The target is a DUF4943 domain-containing protein from Pedobacter sp. Hv1: MLSILVLFTSGCKKKDTPQDPVEQYVTLLKSNTYEKYTPIPKFTKDQIGALLKHANDTQVIQNFPIPMASSFSPYPEKKVGIIILYTIEGIRLQSLSGPSTRLHVTDSATPQRTVDLAEVFSYYSNWWDKNKDKSAEDLKKISPFEGTTLFW

The starting design is a 66-residue minibinder: NKEEIKEYLKIIEQMIEFLNKAADKVYEMRKKNPGDKDLEELEKFLMPILVILMEIYQKLKRIINQ

In silico complex, binder last:
């Protein structure tokens, strides 16, 4: 019994095992080591569920993918979760460049307000629960913000 | 030929920064003209160009770091 526990603590690291690309992406974001001018990785629909596990993470980060048209250095600090939700929207739209030039959600009814991470996450979580078994082409047509005034 | 590649990296970086500024201007114009289809199309045109330039930058950077 005790010998098995010692084995687990002393040498069970896998040196060359490939890290899950979603977890690798999240690690780069949370460690503030995402390189300048690095595009968002090309994920597929099958990775949305894994991304959603991180989509309500409130950790503030400084190094994240530059959206194509956001104001450059210094960038406003962003929460990890909003970067993940931006990534998911890019997958939904099948867009190499993401959903917009912005790393935030706006409400056209109150455009001075930045929409909270928890609110954006709730729309994507609900949308995924309802639509995860649909085709990638169907997901492109079904917005998490359907019937609202929210946009990227 | 690493010195030439370093020169190309500077040029690519300048192109990315120029297009970022152009895209920021388009965004400001869209806020003032919500629903303008020409501005929407212009933003959609600029976004893939930026991604391609970023990919080129990263490929060249990897070459000189060998």
């Amino acid at each position: 019994m005790l010998s098995i526990l010692v084995l687990f603590t002393s040498g069970c690291k896998k040196k060359d095992t490939p890290q899950d690309p979603v977890e690798q992406y999240v690690t780069l974001l949370k460690s503030n080591t995402y390189e300048k001018y690095t595009p968002i990785p090309k994920f597929t629909k099958d990775q949305i569920g894994a991304l959603l596990k991180h989509a309500n993470d409130t950790q503030v980060i400084q190094n994240f993918p530059i959206p194509m048209a956001s104001s450059f250095s210094p960038y406003p600090e962003k929460k990890v979760g909003i970067i993940i939700l931006y990534t998911i929207e890019g997958i939904r739209l099948q867009s190499l460049s993401g959903p917009s030039t912005r790393l935030h959600v706006t409400d056209s009814a109150t455009p001075q307000r930045t929409v909270d991470l928890a609110e954006v996450f709730s729309y994507y979580s609900n949308w995924w629960d309802k639509n995860k078994d649909k085709s990638a082409e169907d997901l492109k047509k079904i917005s998490p913000f359907e019937g609202t005034t929210l946009f990227w | 030929n690493k010195e030439e590649i370093k020169e190309y990296l500077k040029i690519i970086e300048q192109m990315i920064e120029f297009l970022n500024k152009a895209a920021d201007k388009v965004y400001e114009m869209r806020k003032k003209n919500p629903g303008d289809k020409d501005l929407e199309e212009l933003e959609k045109f600029l976004m893939p160009i930026l991604v391609i330039l970023m990919e080129i930058y990263q490929k060249l950077k990897r070459i000189i770091n060998q």

The binder lays two helices across the site. At one end, its E13, I16, E17, M54, Y57 and Q58 surround target Y37. At the other, it meets a polar target loop running from S97 to R102. All structures here are modeled, and every verdict on binding is a prediction from those models, not a measurement.

Round 1 tries Y27V/Q58L. Binder Y27 rests against target R102, while Q58 touches Y37 and hydrogen-bonds to T38 and the K36 backbone. Predicted binding is far down on the starting design. No reliable pose emerges; leucine cannot make glutamine's hydrogen bonds, but losing the tyrosine ring may matter too.

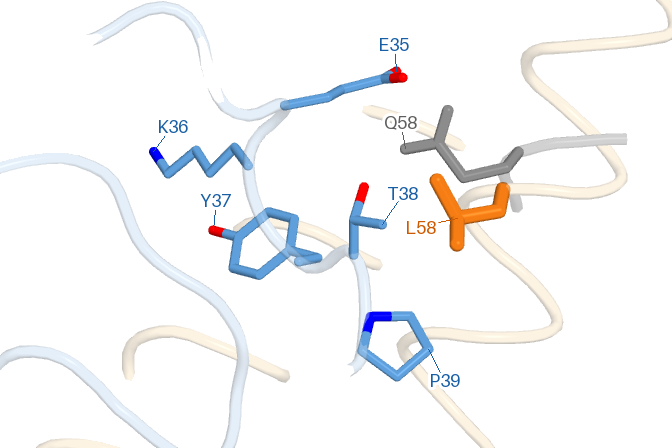
Q58L beside target K36, Y37 and T38, with the old side chain gray, the new one orange and target residues blue. Throughout, dashed lines are the polar contacts of just the one model drawn; some don't hold up in repeat predictions, and the text doesn't count them.

Round 2 is I16D/E17R/M47R/V51N. Binder I16 and E17 contact target Y37, M47 lies on S97, S100 and T101, and V51 on P39 and S97. Binding-wise, the variant is predicted to be impaired. It cannot be placed confidently, perhaps because charged and polar groups are costly to bury where hydrophobic ones sat.

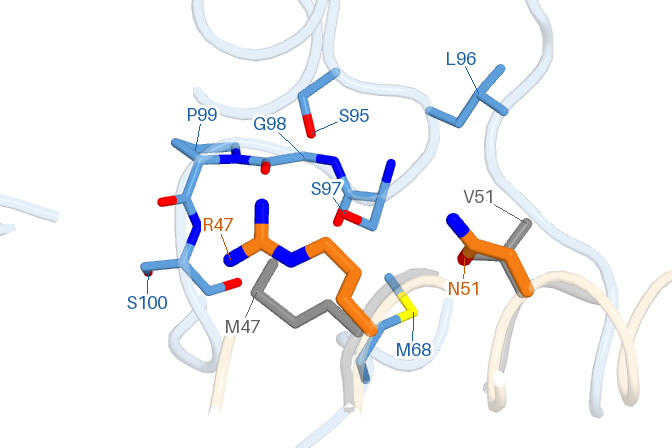
M47R and V51N, laid onto the earlier pose, near target L96, S97 and S100.

Round 3, E13H/E43L, replaces the glutamates that hydrogen-bond to target Y37 and T101, the latter also salt-bridging R102. The pair impairs modeled binding. With no dependable pose, I can only suspect the loss of those polar interactions.

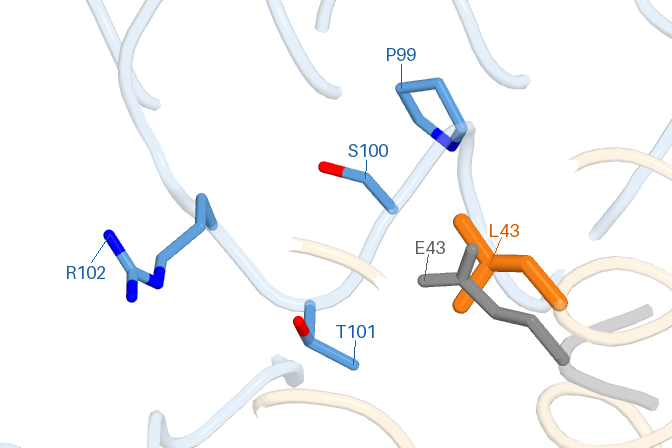
E43L beside target S100, T101 and R102.

Round 4 tests Y27W/M47N, at the residues lying on target R102 and on S97, S100 and T101. Edited this way, the binder is expected to bind about as strongly, and the substitutions are not kept. Binder W27 keeps R102 and reaches target F151, while N47 hydrogen-bonds to the S97 and S100 backbones. Those bonds may merely repay the cost of taking an amide out of water.

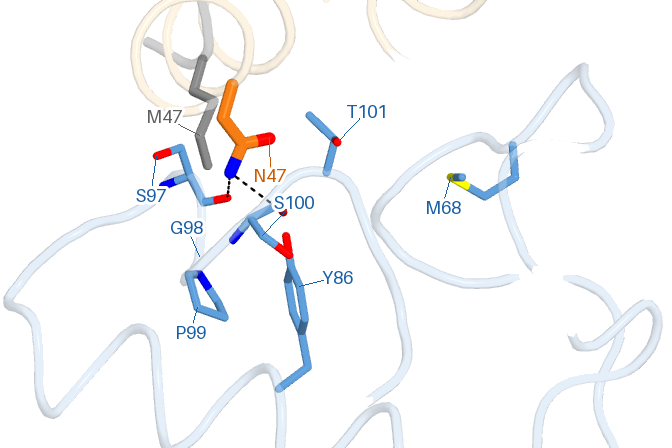
M47N against target S97, S100 and T101.

Round 5 is Y27T/V51A/Y57R/K61Q. The old residues respectively touch target R102, cover P39 and S97, lean on Y37 and salt-bridge E35. Computed binding goes down. The pose is uncertain, and packing and charge change together, so no single substitution can be blamed.

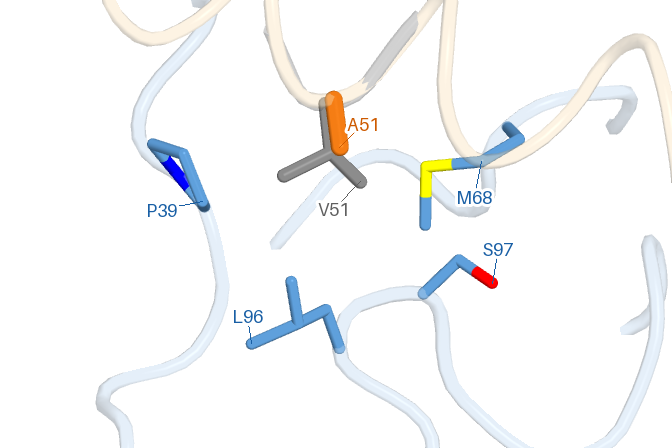
V51A, laid onto the earlier pose, near target P39 and S97.

Round 6, E13I/M47E, alters a hydrogen-bond partner of target Y37 and the methionine on the S97 loop. Predicted binding is severely impaired. There is no trustworthy pose, though a carboxylate pressed against loop backbone could be unfavorable, and isoleucine cannot bond to the tyrosine hydroxyl.

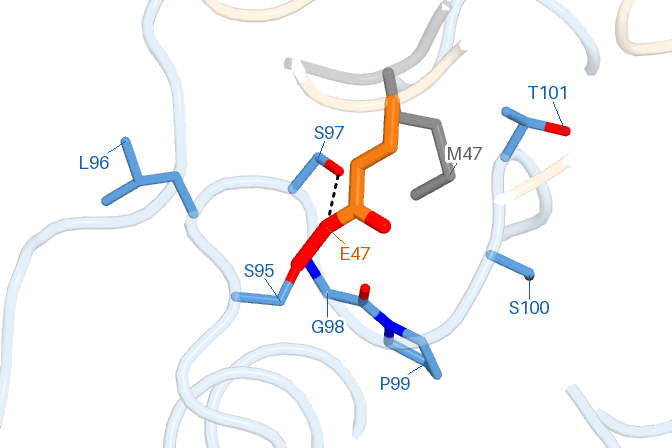
M47E near target S97, S100 and T101.

Round 7 makes one substitution, D24F, at an aspartate that only grazes target A69. It improves predicted binding and gives the best design so far. Binder F24 packs against target F72, and Q58 settles onto T38. The likely gain is an aromatic contact in place of a charge that had little to do.

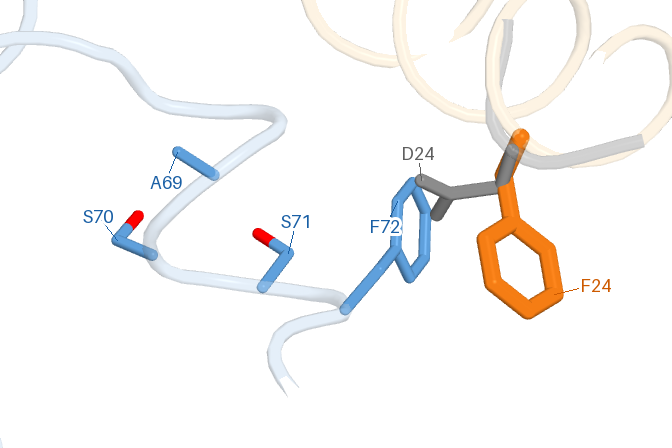
D24F beside target A69 and F72.

Round 8 adds E13I/I16T to that design, changing residues that both lie against target Y37. So edited, the binder is expected to bind far less strongly. No convincing pose is found, but E13I has now appeared in two large losses, hinting that Y37 favors a polar partner there.

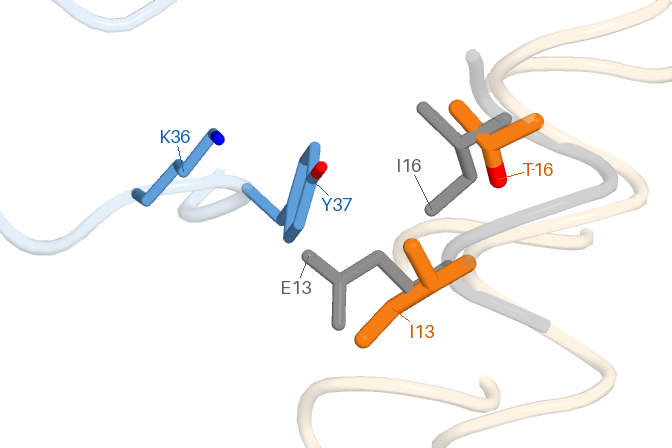
E13I/I16T, laid onto the earlier pose, near target K36 and Y37.

Round 9 is N20D/Y27H, where binder N20 touches target P67 and Y27 touches R102. Predicted binding goes up, and both are carried forward. D20 contacts target M68 and engages R102 through a salt bridge and its own backbone; H27 stays on R102 and hydrogen-bonds to H104. Pairing the arginine's charge plausibly outweighs some lost packing around Y37, although neither substitution is isolated.

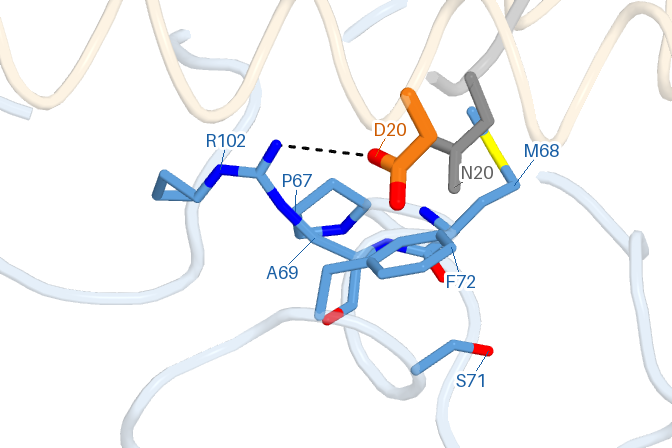
N20D among target P67, M68 and R102.

Round 10, E17N/D20I, changes a hydrogen-bond partner of target Y37 and the aspartate on R102. In the model, binding is badly impaired. Binder N17 still bonds to Y37, whereas I20 merely brushes target P67, which points to the lost R102 interactions as the main cost.

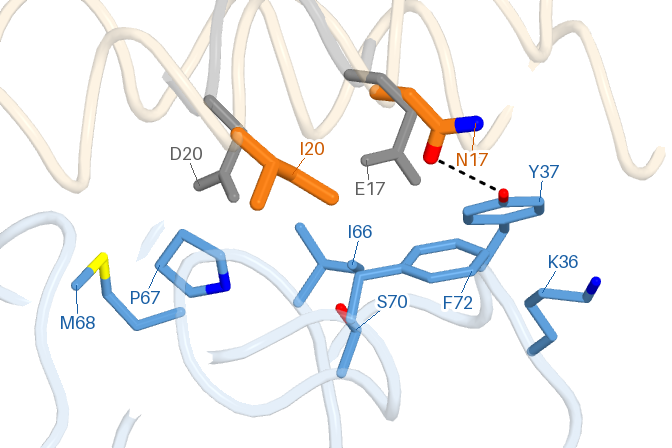
E17N/D20I near target Y37, P67 and M68.

Round 11 tries E17L/R30M/K31E/E43N. Binder E17 bonds to target Y37, R30 rests on F151, K31 skims H104, T106 and P111, and E43 bonds to S100 and T101. The set greatly weakens predicted binding. L17 packs on Y37, but the other new residues hold no stable contact, the pose shifts, and D20 leaves target R102. Releasing this end of the interface probably lets the binder slide.

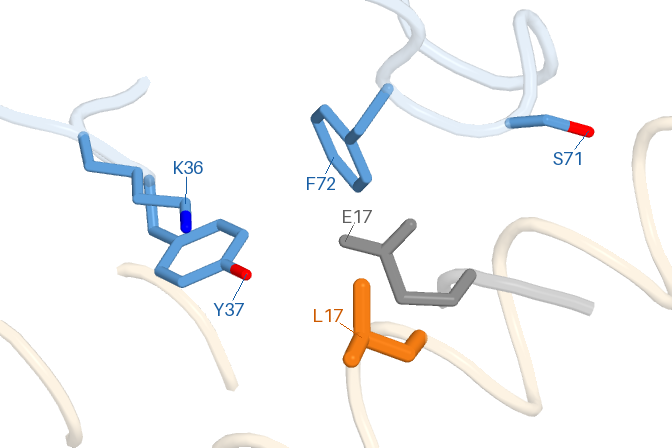
E17L near target Y37 and F72.

Round 12 is E17Q/F24L. Binder E17 bonds to target Y37, and F24 by now touches F72, P74 and R102. With these substitutions, the binder is expected to bind less strongly. Q17 hardly reaches Y37 and L24 retains only R102, consistent with a ring being needed to reach F72, though the lost hydrogen bond may contribute.

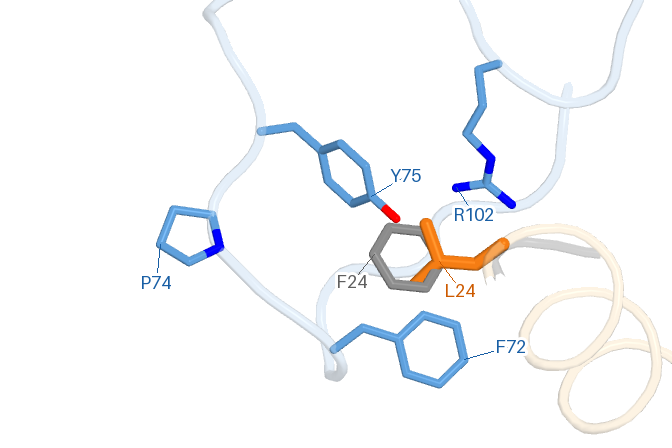
F24L beside target F72, P74 and R102.

Round 13 applies M47A/P48K/L50I/M54Q to the second helix. M47 covers target S97 through T101, P48 and L50 make only glancing contact, and M54 lies on Y37, T38, P39 and I66. Computed binding rises, making this the best design so far. Binder Q54 keeps Y37 and P39 while hydrogen-bonding to the target P65 backbone, and Q58 gains a bond to the Y37 backbone. A47, K48 and I50 make little or no contact. Satisfying backbone groups is a plausible explanation, but the credit belongs to the whole set.

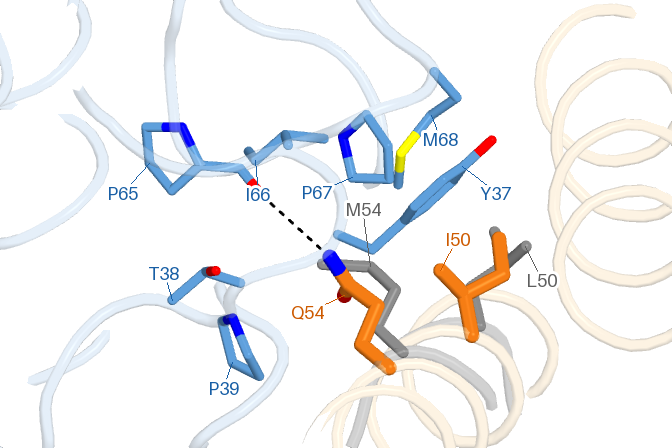
M54Q and L50I near target Y37, P39 and P65.

Round 14, R30A/K61F, changes both ends of the interface. Binder R30 lies on target F151 and bonds to the W152 backbone, while K61 salt-bridges E35. Predicted binding is strongly impaired. A30 loses its hold and F61 scarcely meets E35, suggesting that at least one of these long, basic side chains is an anchor.

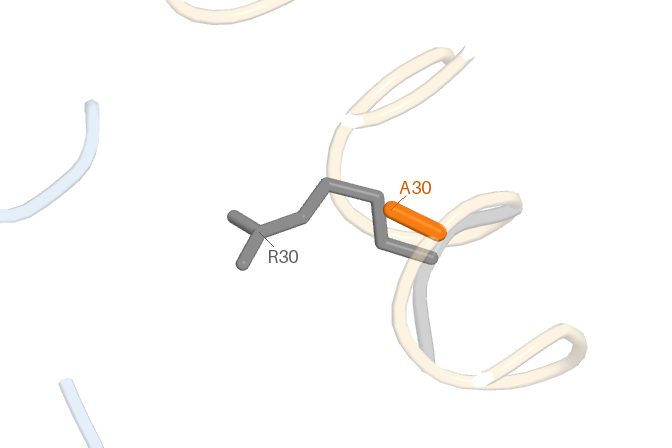
R30A, with the old binder laid onto the new pose and no target residue close enough to draw.

Round 15 is E13D/K48M, where binder E13 packs against target Y37 and K48 just brushes S97. The pair sharply reduces modeled binding. Yet D13 gains a salt bridge to target K36 and a hydrogen bond to Y37, so the local contacts do not explain it. The cost may lie farther away, where binder Q58 loses its bonds to Y37 and T38, and Q54 leaves P39.

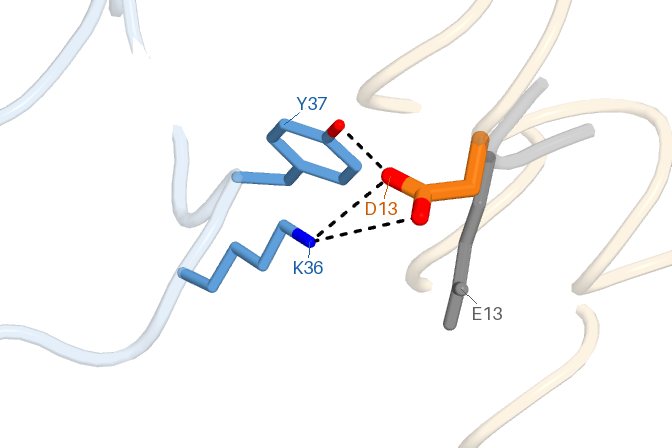
E13D beside target K36 and Y37.

Round 16 tries A23G/E43D. Binder A23 touches target T101, and E43 lies on S100 while hydrogen-bonding to T101. Edited this way, the binder is expected to bind more strongly, and both are kept. The G23 backbone now bonds to T101, and D43 preserves the glutamate's bonds. Smaller residues may let the helices sit closer to the loop, which would fit the new contacts of binder H27, K31 and K44 with target F151, P111 and P99.

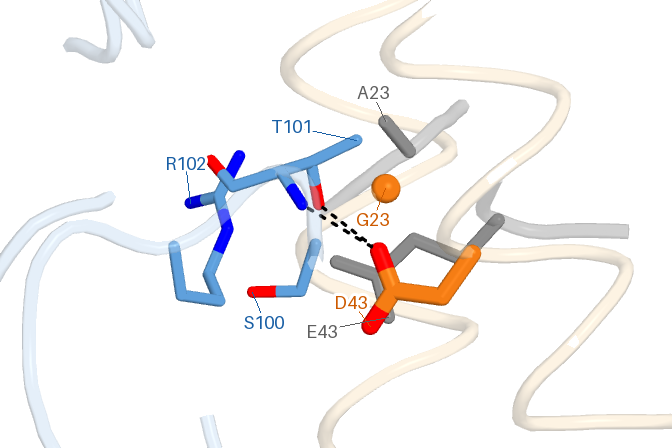
A23G/E43D around target S100, T101 and R102.

The best design overall carries N20D/A23G/D24F/Y27H/E43D/M47A/P48K/L50I/M54Q, has a confidently modeled interface, and is predicted to bind far better than the start: NKEEIKEYLKIIEQMIEFLDKAGFKVHEMRKKNPGDKDLEELDKFLAKIIVILQEIYQKLKRIINQ

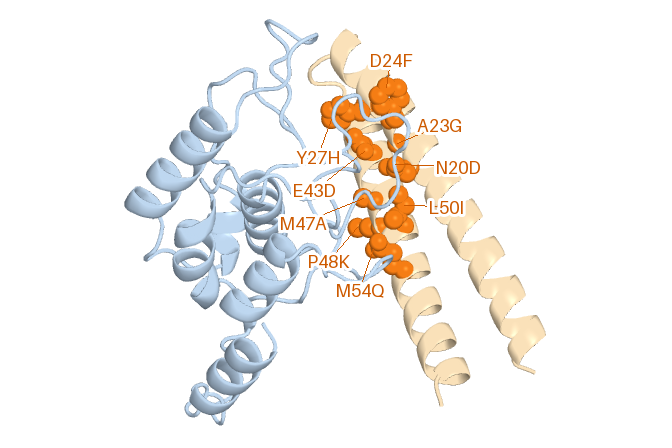
The final complex, with the target pale blue, the binder pale orange and side chains that differ from the start as orange spheres.

The predictions favor a binder that holds both ends of this loop-rich site. Around target Y37, that means packing from binder E13, I16 and Y57, glutamines at 54 and 58 to bond with backbone, V51 against P39, and K61 opposite E35. In the middle, they favor an aromatic ring at binder position 24 for target F72, the only gain isolated to one substitution, and an aspartate at 20 for R102. At the far end, they favor glycine at 23 and a short carboxylate at 43 for target T101, with binder H27 and R30 against F151. Alanine suffices at binder position 47.

The warnings come from combined substitutions, so they are less certain. Avoid hydrophobic replacements at binder positions 13, 20, 43 and 58, a charge at 47, and removal of the basic residues at 30 and 61. An added local bond is no guarantee of better predicted binding when contacts elsewhere loosen.